# Nanobody variants against a bacterial addiction module antidote protein

The target is a bacterial addiction module antidote protein: MAIELKPYNPVEFFHNEEEIISYLNEAYSDDDPSVFLVALGHIAKTQGMANLAKITGLNRESLYKALSGETQPRWDTVQRIVKGLKINLKAVA

The starting nanobody, numbered sequentially rather than by an antibody scheme: QLQLVESGGGLVQAGGSMRLSCAASRNANLPYMGWHRQAPGKQRELVASIFLGSIYYADSVKGRFTISRDNTKNTVYLQMNSLKVEDTAVYYCAALDLKTGRSYWGQGTQVTVSS

Predicted complex (target, then binder):
């Protein structure tokens, strides 16, 4: 009864920043760009969508849409979200 | 629709061993698979998980339980040794599907440890 009400947010099981980065890297490697957006959404929900909206200058509806995997947000929107979450992306040579 | 099927539960005497299995109904990219349990009158708790090569165990089971996956990463096992009466619970398998971002639960398998 208690376990089939809704999907868990998988970020609840992360224990450190390294696991979060590994999750994002795995999602980014997928050929479908929406996979990365959904993963970012999981991270954003654990850090607070209201706070992220304030930091990025995006309203909550726009954040939810951008991170739903159902839309194709502009890259500058994605970049603002990544920076708002304090994720430090680096290209590796 | 992804389904998780648990097997291996049952009745066991304290000090005994039992192995649970959980298999995904189709091939999927599952960065997370894990075992949770819910004892009568208690909240569900995470027991053990594998997340992209990181393994976690609850303090109450460390050294007694071992989680592992098969080569396809679509089946997860829980080897439970030195079982205690307090390990009695319904054990649920959980997984995250990378493609959809959705988490899935099995229907649960009862583990009963008698003294």
């Amino acid at each position: 009864m208690a376990i089939e009400l809704k999907p868990y947010n998988p970020v609840e099981f992360f224990h450190n920043e390294e696991e979060i980065i590994s999750y994002l890297n795995e999602a980014y490697s997928d050929d479908d760009p929406s996979v990365f957006l959904v993963a970012l959404g999981h991270i954003a929900k654990t850090q607070g969508m209201a706070n992220l909206a304030k930091i990025t200058g995006l309203n909550r509806e726009s954040l939810y849409k951008a991170l739903s995997g159902e839309t194709q947000p502009r890259w500058d929107t994605v970049q603002r979200i990544v920076k708002g979450l304090k994720i430090n992306l680096k290209a590796v040579a | 629709q992804l389904q998780l099927v648990e097997s291996g539960g049952g009745l066991v005497q304290a000090g005994g061993s039992m192995r649970l299995s959980c298999a995904a109904s189709r091939n999927a990219n599952l960065p997370y698979m894990g075992w949770h349990r819910q004892a009568p009158g208690k909240q569900r708790e995470l027991v053990a998980s594998i997340f992209l090569g990181s393994i976690y165990y609850a303090d109450s089971v460390k050294g007694r339980f071992t989680i592992s996956r098969d080569n396809t990463k679509n089946t997860v096992y829980l080897q439970m040794n030195s079982l205690k009466v307090e390990d009695t619970a319904v054990y649920y398998c959980a997984a995250l599907d990378l493609k959809t971002g959705r988490s899935y639960w099995g229907q649960g398998t009862q583990v009963t440890v008698s003294s």

All structures and binding effects here are inferred by computation, and none is measured.

## Step 1: p.Tyr56Trp + p.Gly101Asp

The binder's Tyr56 rests against target His15, and its Gly101 makes a backbone hydrogen bond to target His42. Is this pair of mutations predicted to reduce binding?

Yes, it is, so the starting design remains the parent sequence, the best so far on which each step builds. The variant has no reliable pose. Either a larger ring or a side chain in place of glycine could crowd the interface.

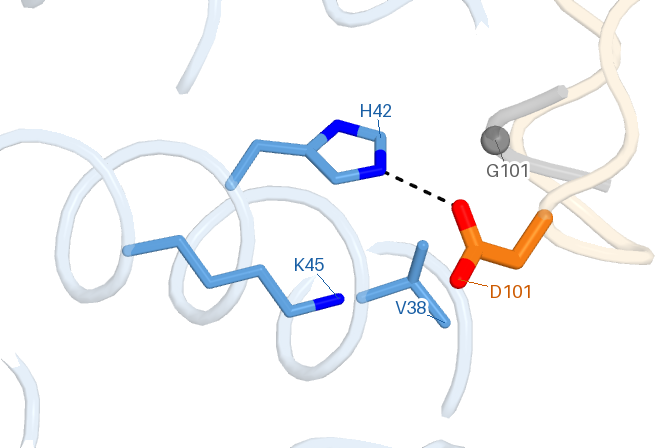
Binder p.Gly101Asp, with the old residue gray and the new one orange, beside target Val38, His42 and Lys45 in blue. Each close-up shows one of several predicted models, with close polar atoms joined by dashes; only those that persist from model to model count as bonds in the text.

## Step 2: p.Asn29Arg + p.Tyr32Phe

In CDR1, binder Asn29 hydrogen-bonds to target Glu26, and Tyr32 lies against target Phe13. Do these mutations weaken modelled binding?

No, they strengthen it, and both enter the parent sequence. Arg29 forms salt bridges with target Glu26 and Asp30, while Phe32 touches target Tyr8 and Phe13. Framework residues Tyr92, Ala94 and Trp105 gain contacts with target Leu5, Tyr8 and the Lys6 backbone, respectively. Charge pairing plausibly helps, though neither mutation is tested alone.

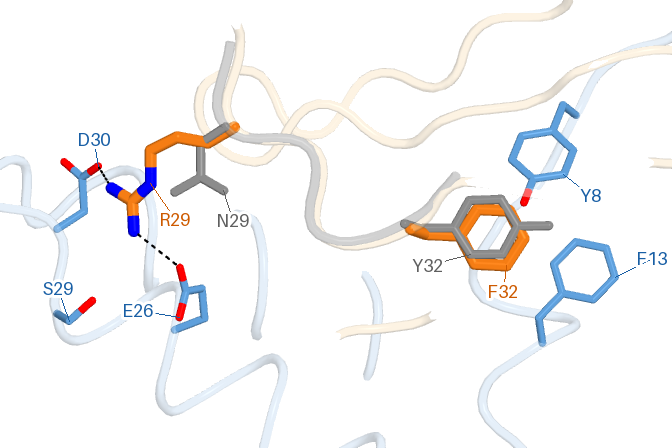
Binder p.Asn29Arg + p.Tyr32Phe with target Tyr8, Phe13, Glu26 and Asp30.

## Step 3: p.Ser54Asp + p.Gly101Asp

Binder Ser54 touches and hydrogen-bonds to target Glu19, while Gly101 bonds to target His42. Would ordering this variant give me a better predicted binder?

No, a worse one, with no dependable placement, and the parent sequence stays. Asp54 may repel target Glu19, while Asp101, shared with step 1, is also suspect.

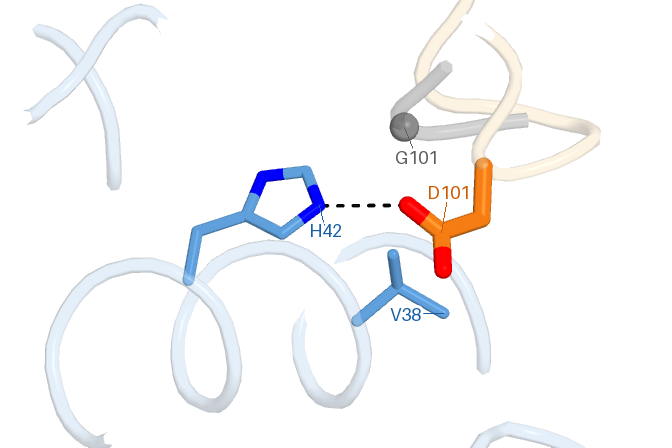
Binder p.Gly101Asp near target Val38 and His42.

## Step 4: p.Phe32Ser + p.Thr100Met

Binder Phe32 sits against target Tyr8 and Phe13, whereas Thr100 only grazes target Val38. Does this pair reduce computed binding?

Yes, sharply, and it is dropped. No trustworthy pose emerges, but serine is probably too small and polar to replace a ring among aromatic neighbours. Methionine's share is unknown.

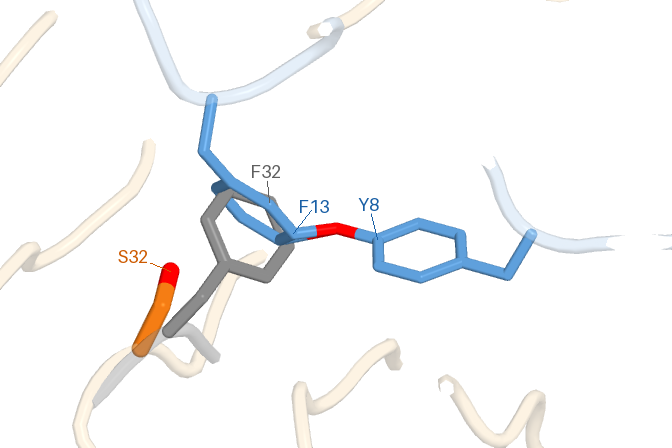
Binder p.Phe32Ser beside target Tyr8 and Phe13.

## Step 5: p.Phe32Tyr + p.Phe51Leu

Binder Phe32 contacts target Tyr8 and Phe13, and Phe51 in CDR2 meets target Phe14, Glu19 and Tyr23. Do the replacements weaken predicted binding?

No, binding looks about the same, and the parent sequence is retained. Tyr32 keeps target Phe13, and Leu51 keeps target Phe14 and Glu19. Elsewhere, contacts with target Leu5, Lys6 and Pro10 are lost as others form with His15 and Phe13, so gains may offset losses.

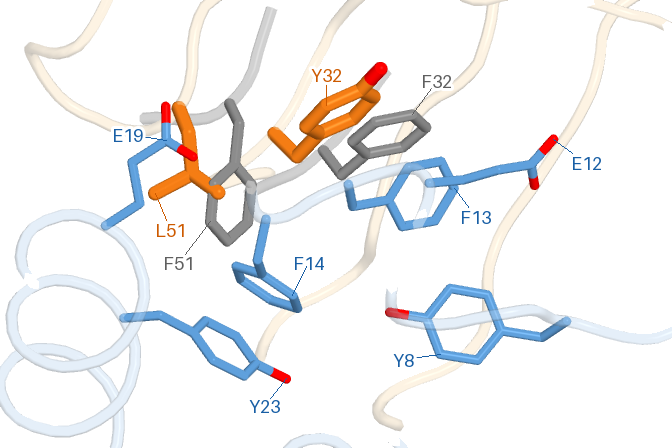
Binder p.Phe32Tyr + p.Phe51Leu with target Tyr8, Phe13, Phe14, Glu19 and Tyr23.

## Step 6: p.Arg29Tyr + p.Ala95Tyr

Binder Arg29 pairs with target Glu26 and Asp30, while Ala95 in CDR3 has no consistent target contact. Should I expect a better binder from these tyrosines?

No, a worse one is predicted, and neither is kept. The pose is uncertain, but neutral Tyr29 cannot form salt bridges, and a bulky Tyr95 might distort the base of CDR3.

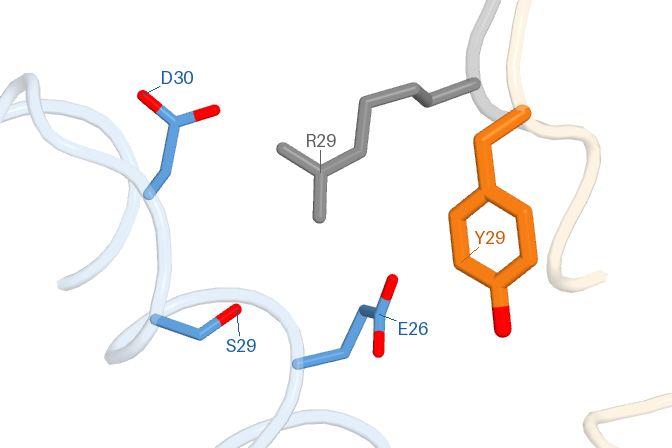
Binder p.Arg29Tyr, overlaid on the parent's pose, with target Glu26, Ser29 and Asp30.

## Step 7: p.Phe51Met + p.Lys99Asn

Binder Phe51 nestles against target Phe14, Glu19 and Tyr23, and Lys99 forms a salt bridge with target Asp30. Do these mutations reduce modelled binding?

Yes, they do, so the parent sequence stands. Met51 touches target Phe13, Phe14 and Glu19 but misses Tyr23, and Asn99 merely brushes target Asp30 and Val35. Binder Trp105 also loses its hydrogen bond to the target's Lys6 backbone. Losing the aromatic ring, the charge pair or both may account for the decline.

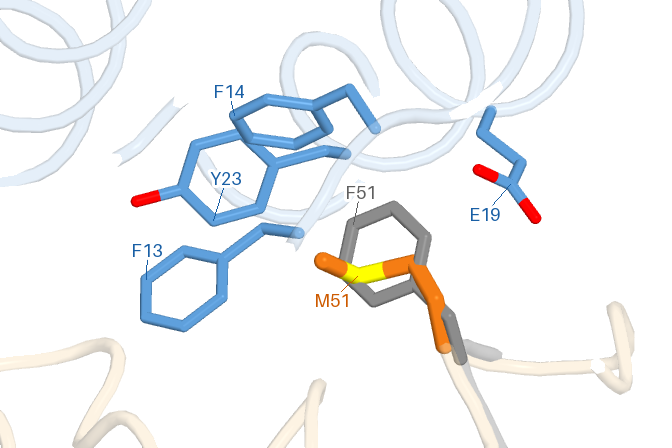
Binder p.Phe51Met among target Phe13, Phe14, Glu19 and Tyr23.

## Step 8: p.Leu98Phe + p.Thr100Ser

Binder Leu98 fits among the target's helical residues Tyr23, Glu26, Ala27 and Val35, while Thr100 skims target Val38. Does this pair weaken predicted binding?

Yes, it does, and it is set aside. The variant cannot be placed with confidence. A rigid phenyl ring may fit leucine's niche poorly, although Ser100 could also matter.

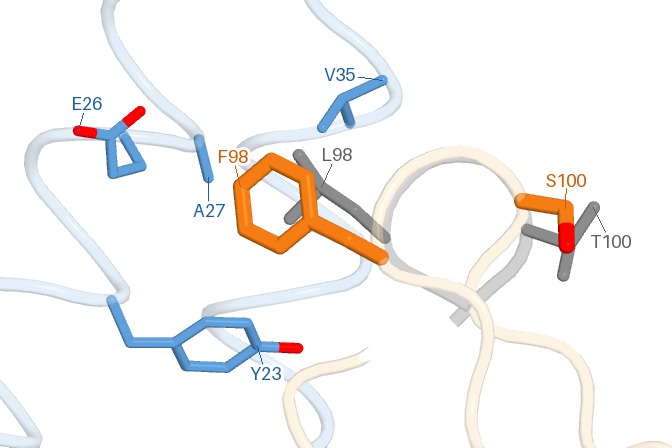
Binder p.Leu98Phe + p.Thr100Ser with target Tyr23, Glu26, Ala27 and Val35.

## Step 9: p.Leu52Asp + p.Leu98His

Binder Leu52 lies along target Ser22, Tyr23 and Glu26, and Leu98 covers the adjoining patch through Ala27 and Val35. Would ordering this pair improve my predicted binder?

No, it gives a far worse one with no settled pose, and both leucines stay. Polar replacements probably sacrifice hydrophobic packing, and Asp52 would bring negative charge near target Glu26.

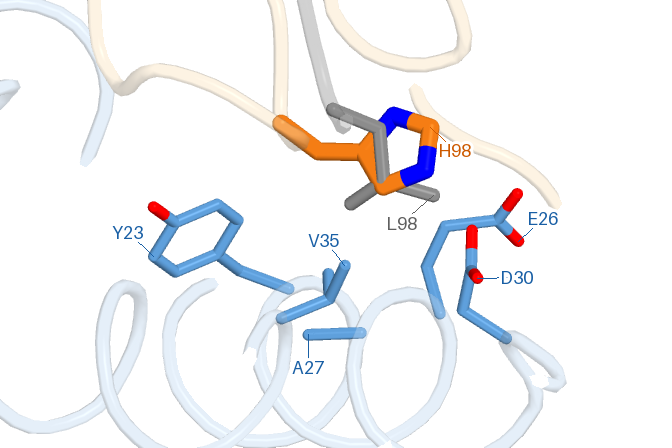
Binder p.Leu98His near target Tyr23, Glu26, Ala27 and Val35.

## Step 10: p.Ser54Tyr + p.Ser103Val

Binder Ser54 hydrogen-bonds to target Glu19, and Ser103 in CDR3 touches target Tyr8 and Pro10. Does replacing these serines reduce computed binding?

No, it increases it, and both mutations join the parent sequence. Tyr54 leans on target Glu19, while Val103 reaches target Phe13 as well as Tyr8 and Pro10. Binder Phe32 and His36 lose target Tyr8, and Leu52 loses target Tyr23. The added nonpolar surface may outweigh those losses, but the credit cannot be divided.

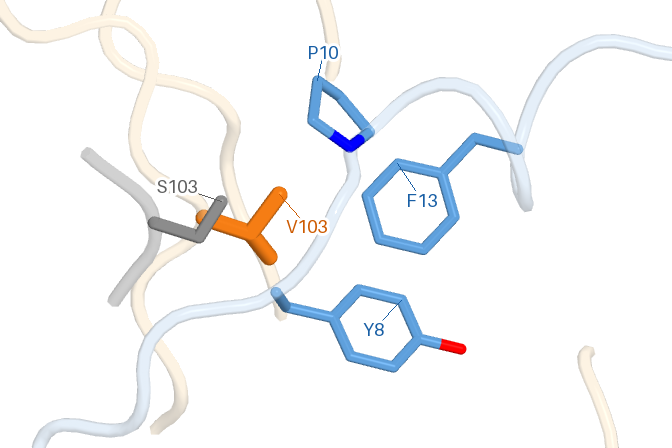
Binder p.Ser103Val beside target Tyr8, Pro10 and Phe13.

## Step 11: p.Leu96Tyr + p.Lys99Ser

In CDR3, binder Leu96 touches target Pro10 and Tyr23, and Lys99 pairs with target Asp30. Are these mutations expected to weaken binding?

Yes, greatly, and neither is carried forward. The new contacts are uncertain. Tyrosine may overfill leucine's space, and serine cannot preserve the salt bridge.

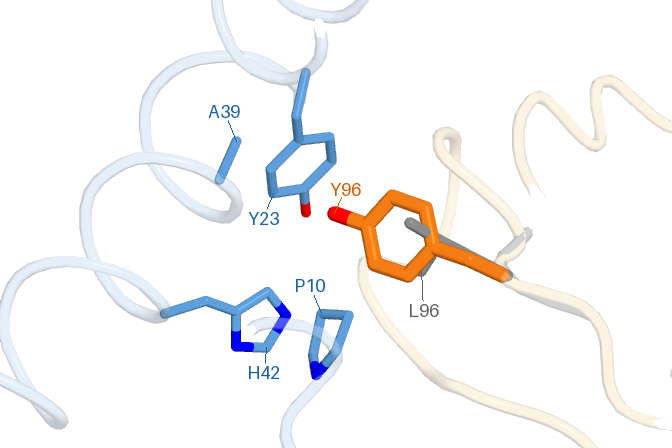
Binder p.Leu96Tyr, overlaid on the parent's pose, with target Pro10, Tyr23, Ala39 and His42.

## Step 12: p.Arg29His + p.Phe51Tyr

Binder Arg29 now hydrogen-bonds to target Ser29 besides bridging Glu26 and Asp30, and Phe51 contacts target Phe14, Glu19 and Tyr23. Would this variant be a better predicted binder than I have now?

No, a much worse one, lacking a credible pose, so the parent sequence is unchanged. Histidine is shorter than arginine and mostly neutral, which likely costs the salt bridges. The hydroxyl of Tyr51 may also be hard to bury.

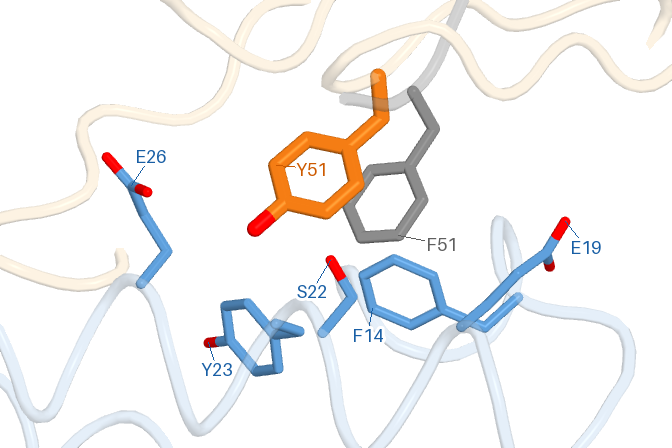
Binder p.Phe51Tyr with target Phe14, Glu19, Ser22 and Tyr23.

## Step 13: p.Leu52Ile + p.Gly101Tyr

Binder Leu52 rests on target Ser22 and Glu26, and the Gly101 backbone bonds to target His42. Do these mutations reduce predicted binding?

Yes, by a wide margin, and they are discarded. No convincing arrangement is found. A large side chain at 101 could hold the backbone away from target His42, while isoleucine's branching could alter packing against the helix.

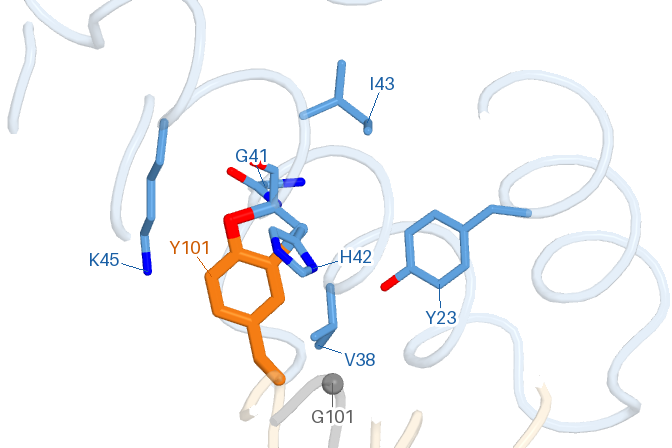
Binder p.Gly101Tyr near target Tyr23, Val38, His42 and Lys45.

## Step 14: p.Lys99Arg + p.Gly101Val

Binder Lys99 and Gly101 link CDR3 to target Asp30 and His42, respectively. Does this pair weaken modelled binding?

Yes, severely, and the parent sequence stays. The pose is unresolved. Since arginine preserves the positive charge, valine seems the likelier cause, consistent with the other replacements of Gly101, though none is tested alone.

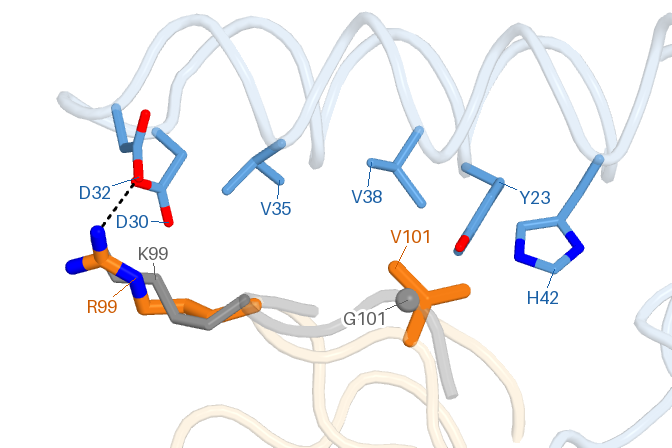
Binder p.Lys99Arg + p.Gly101Val with target Asp30, Asp32, Val38 and His42.

## Step 15: p.Pro31Asn + p.Tyr104Trp

Binder Pro31 in CDR1 makes only glancing contact with target Glu26, and Tyr104 in CDR3 touches target Leu5. Should I expect a better binder if I order this pair?

No, the prediction is far worse, and neither mutation is kept. There is no reliable pose, and the modest original contacts do not explain so large a drop. Proline may help hold CDR1 in shape.

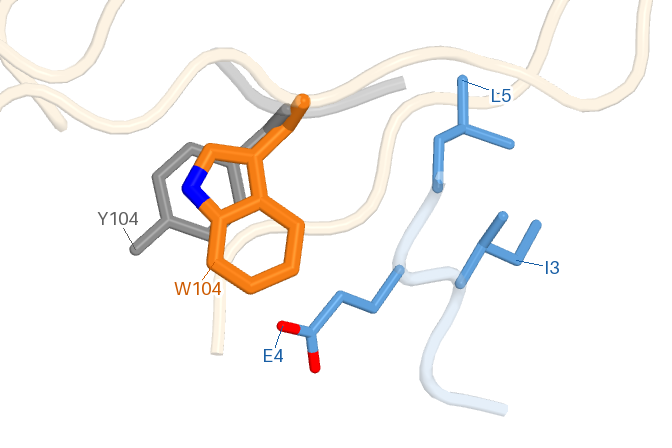
Binder p.Tyr104Trp beside target Ile3, Glu4 and Leu5.

## Step 16: p.Arg29Thr + p.Leu98Val

Binder Arg29 engages target Glu26, Ser29 and Asp30, while Leu98 sits among target Tyr23, Glu26, Ala27 and Val35. Do these mutations reduce computed binding?

Yes, steeply, so the parent sequence remains. The variant's placement is unclear. Threonine lacks arginine's charge and reach, and valine may be too short for a niche that suits leucine.

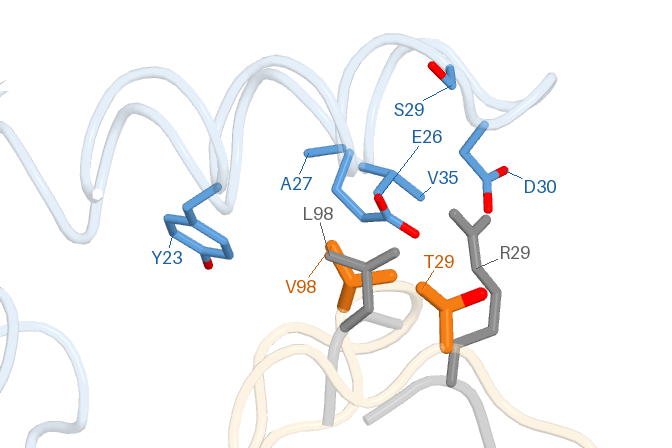
Binder p.Arg29Thr + p.Leu98Val with target Tyr23, Glu26, Asp30 and Val35.

## Step 17: p.Phe32Tyr

Binder Phe32 now rests against target Phe13 alone. Does restoring the starting tyrosine weaken predicted binding?

No, it strengthens it, and the mutation is kept. Tyr32 still touches target Phe13, while binder Tyr54 gains a hydrogen bond to target Ser22. The gain belongs to this single mutation, but its unchanged local contact does not explain it. A small shift in how the binder sits is one possibility.

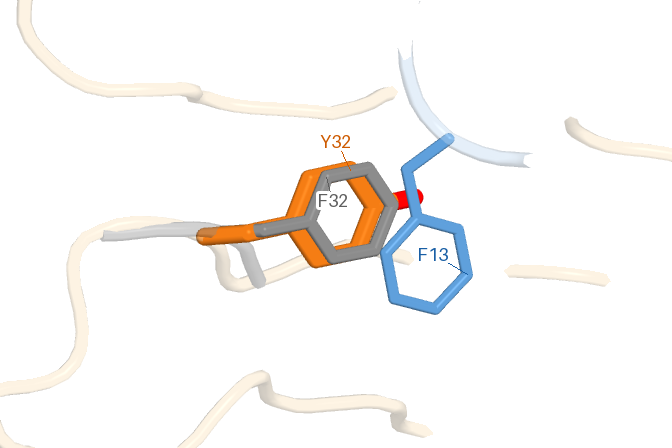
Binder p.Phe32Tyr beside target Phe13.

## The resulting design: p.Asn29Arg + p.Ser54Tyr + p.Ser103Val

The best design overall comes from step 17: QLQLVESGGGLVQAGGSMRLSCAASRNARLPYMGWHRQAPGKQRELVASIFLGYIYYADSVKGRFTISRDNTKNTVYLQMNSLKVEDTAVYYCAALDLKTGRVYWGQGTQVTVSS

It is predicted to bind far better than the start, with moderate confidence in the modelled interface.

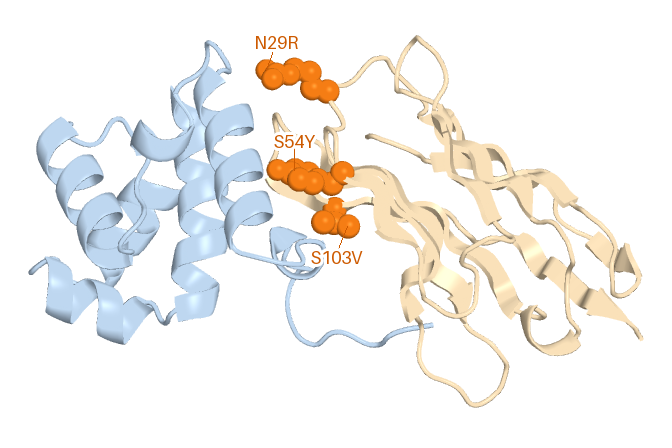
The whole complex, with the target pale blue, the binder pale orange and the side chains of p.Asn29Arg + p.Ser54Tyr + p.Ser103Val as orange spheres.

## What does this target want from a binder?

The predictions favor positive charge facing the target's acidic patch, with binder Arg29 reaching target Glu26 and Asp30, and binder Lys99 pairing with Asp30. Alongside, they favor closely fitted hydrophobic side chains: binder Phe51, Leu96 and Leu98 around target Tyr23, and Leu52 against target Ser22 and Glu26. Leucine at 51 appears tolerable when paired with Tyr32.

Near target Tyr8, Pro10 and Phe13, they favor a nonpolar Val103 and a ring at binder position 32, preferably tyrosine in the final background, supported by framework His36 and Trp105. Binder Tyr54 combines packing against target Glu18 and Glu19 with hydrogen bonds to Glu18 and Ser22. Binder Tyr56 covers target His15, and Gly101 offers its backbone to target His42.

The predictions disfavor variants that add a side chain at binder position 101, put acids at 52 or 54, remove the charge at 29 or 99, lose the ring at 32, or reshape Leu96 or Leu98. Because these warnings come from paired mutations, they are best supported where different replacements point the same way, as at 29, 98 and 101.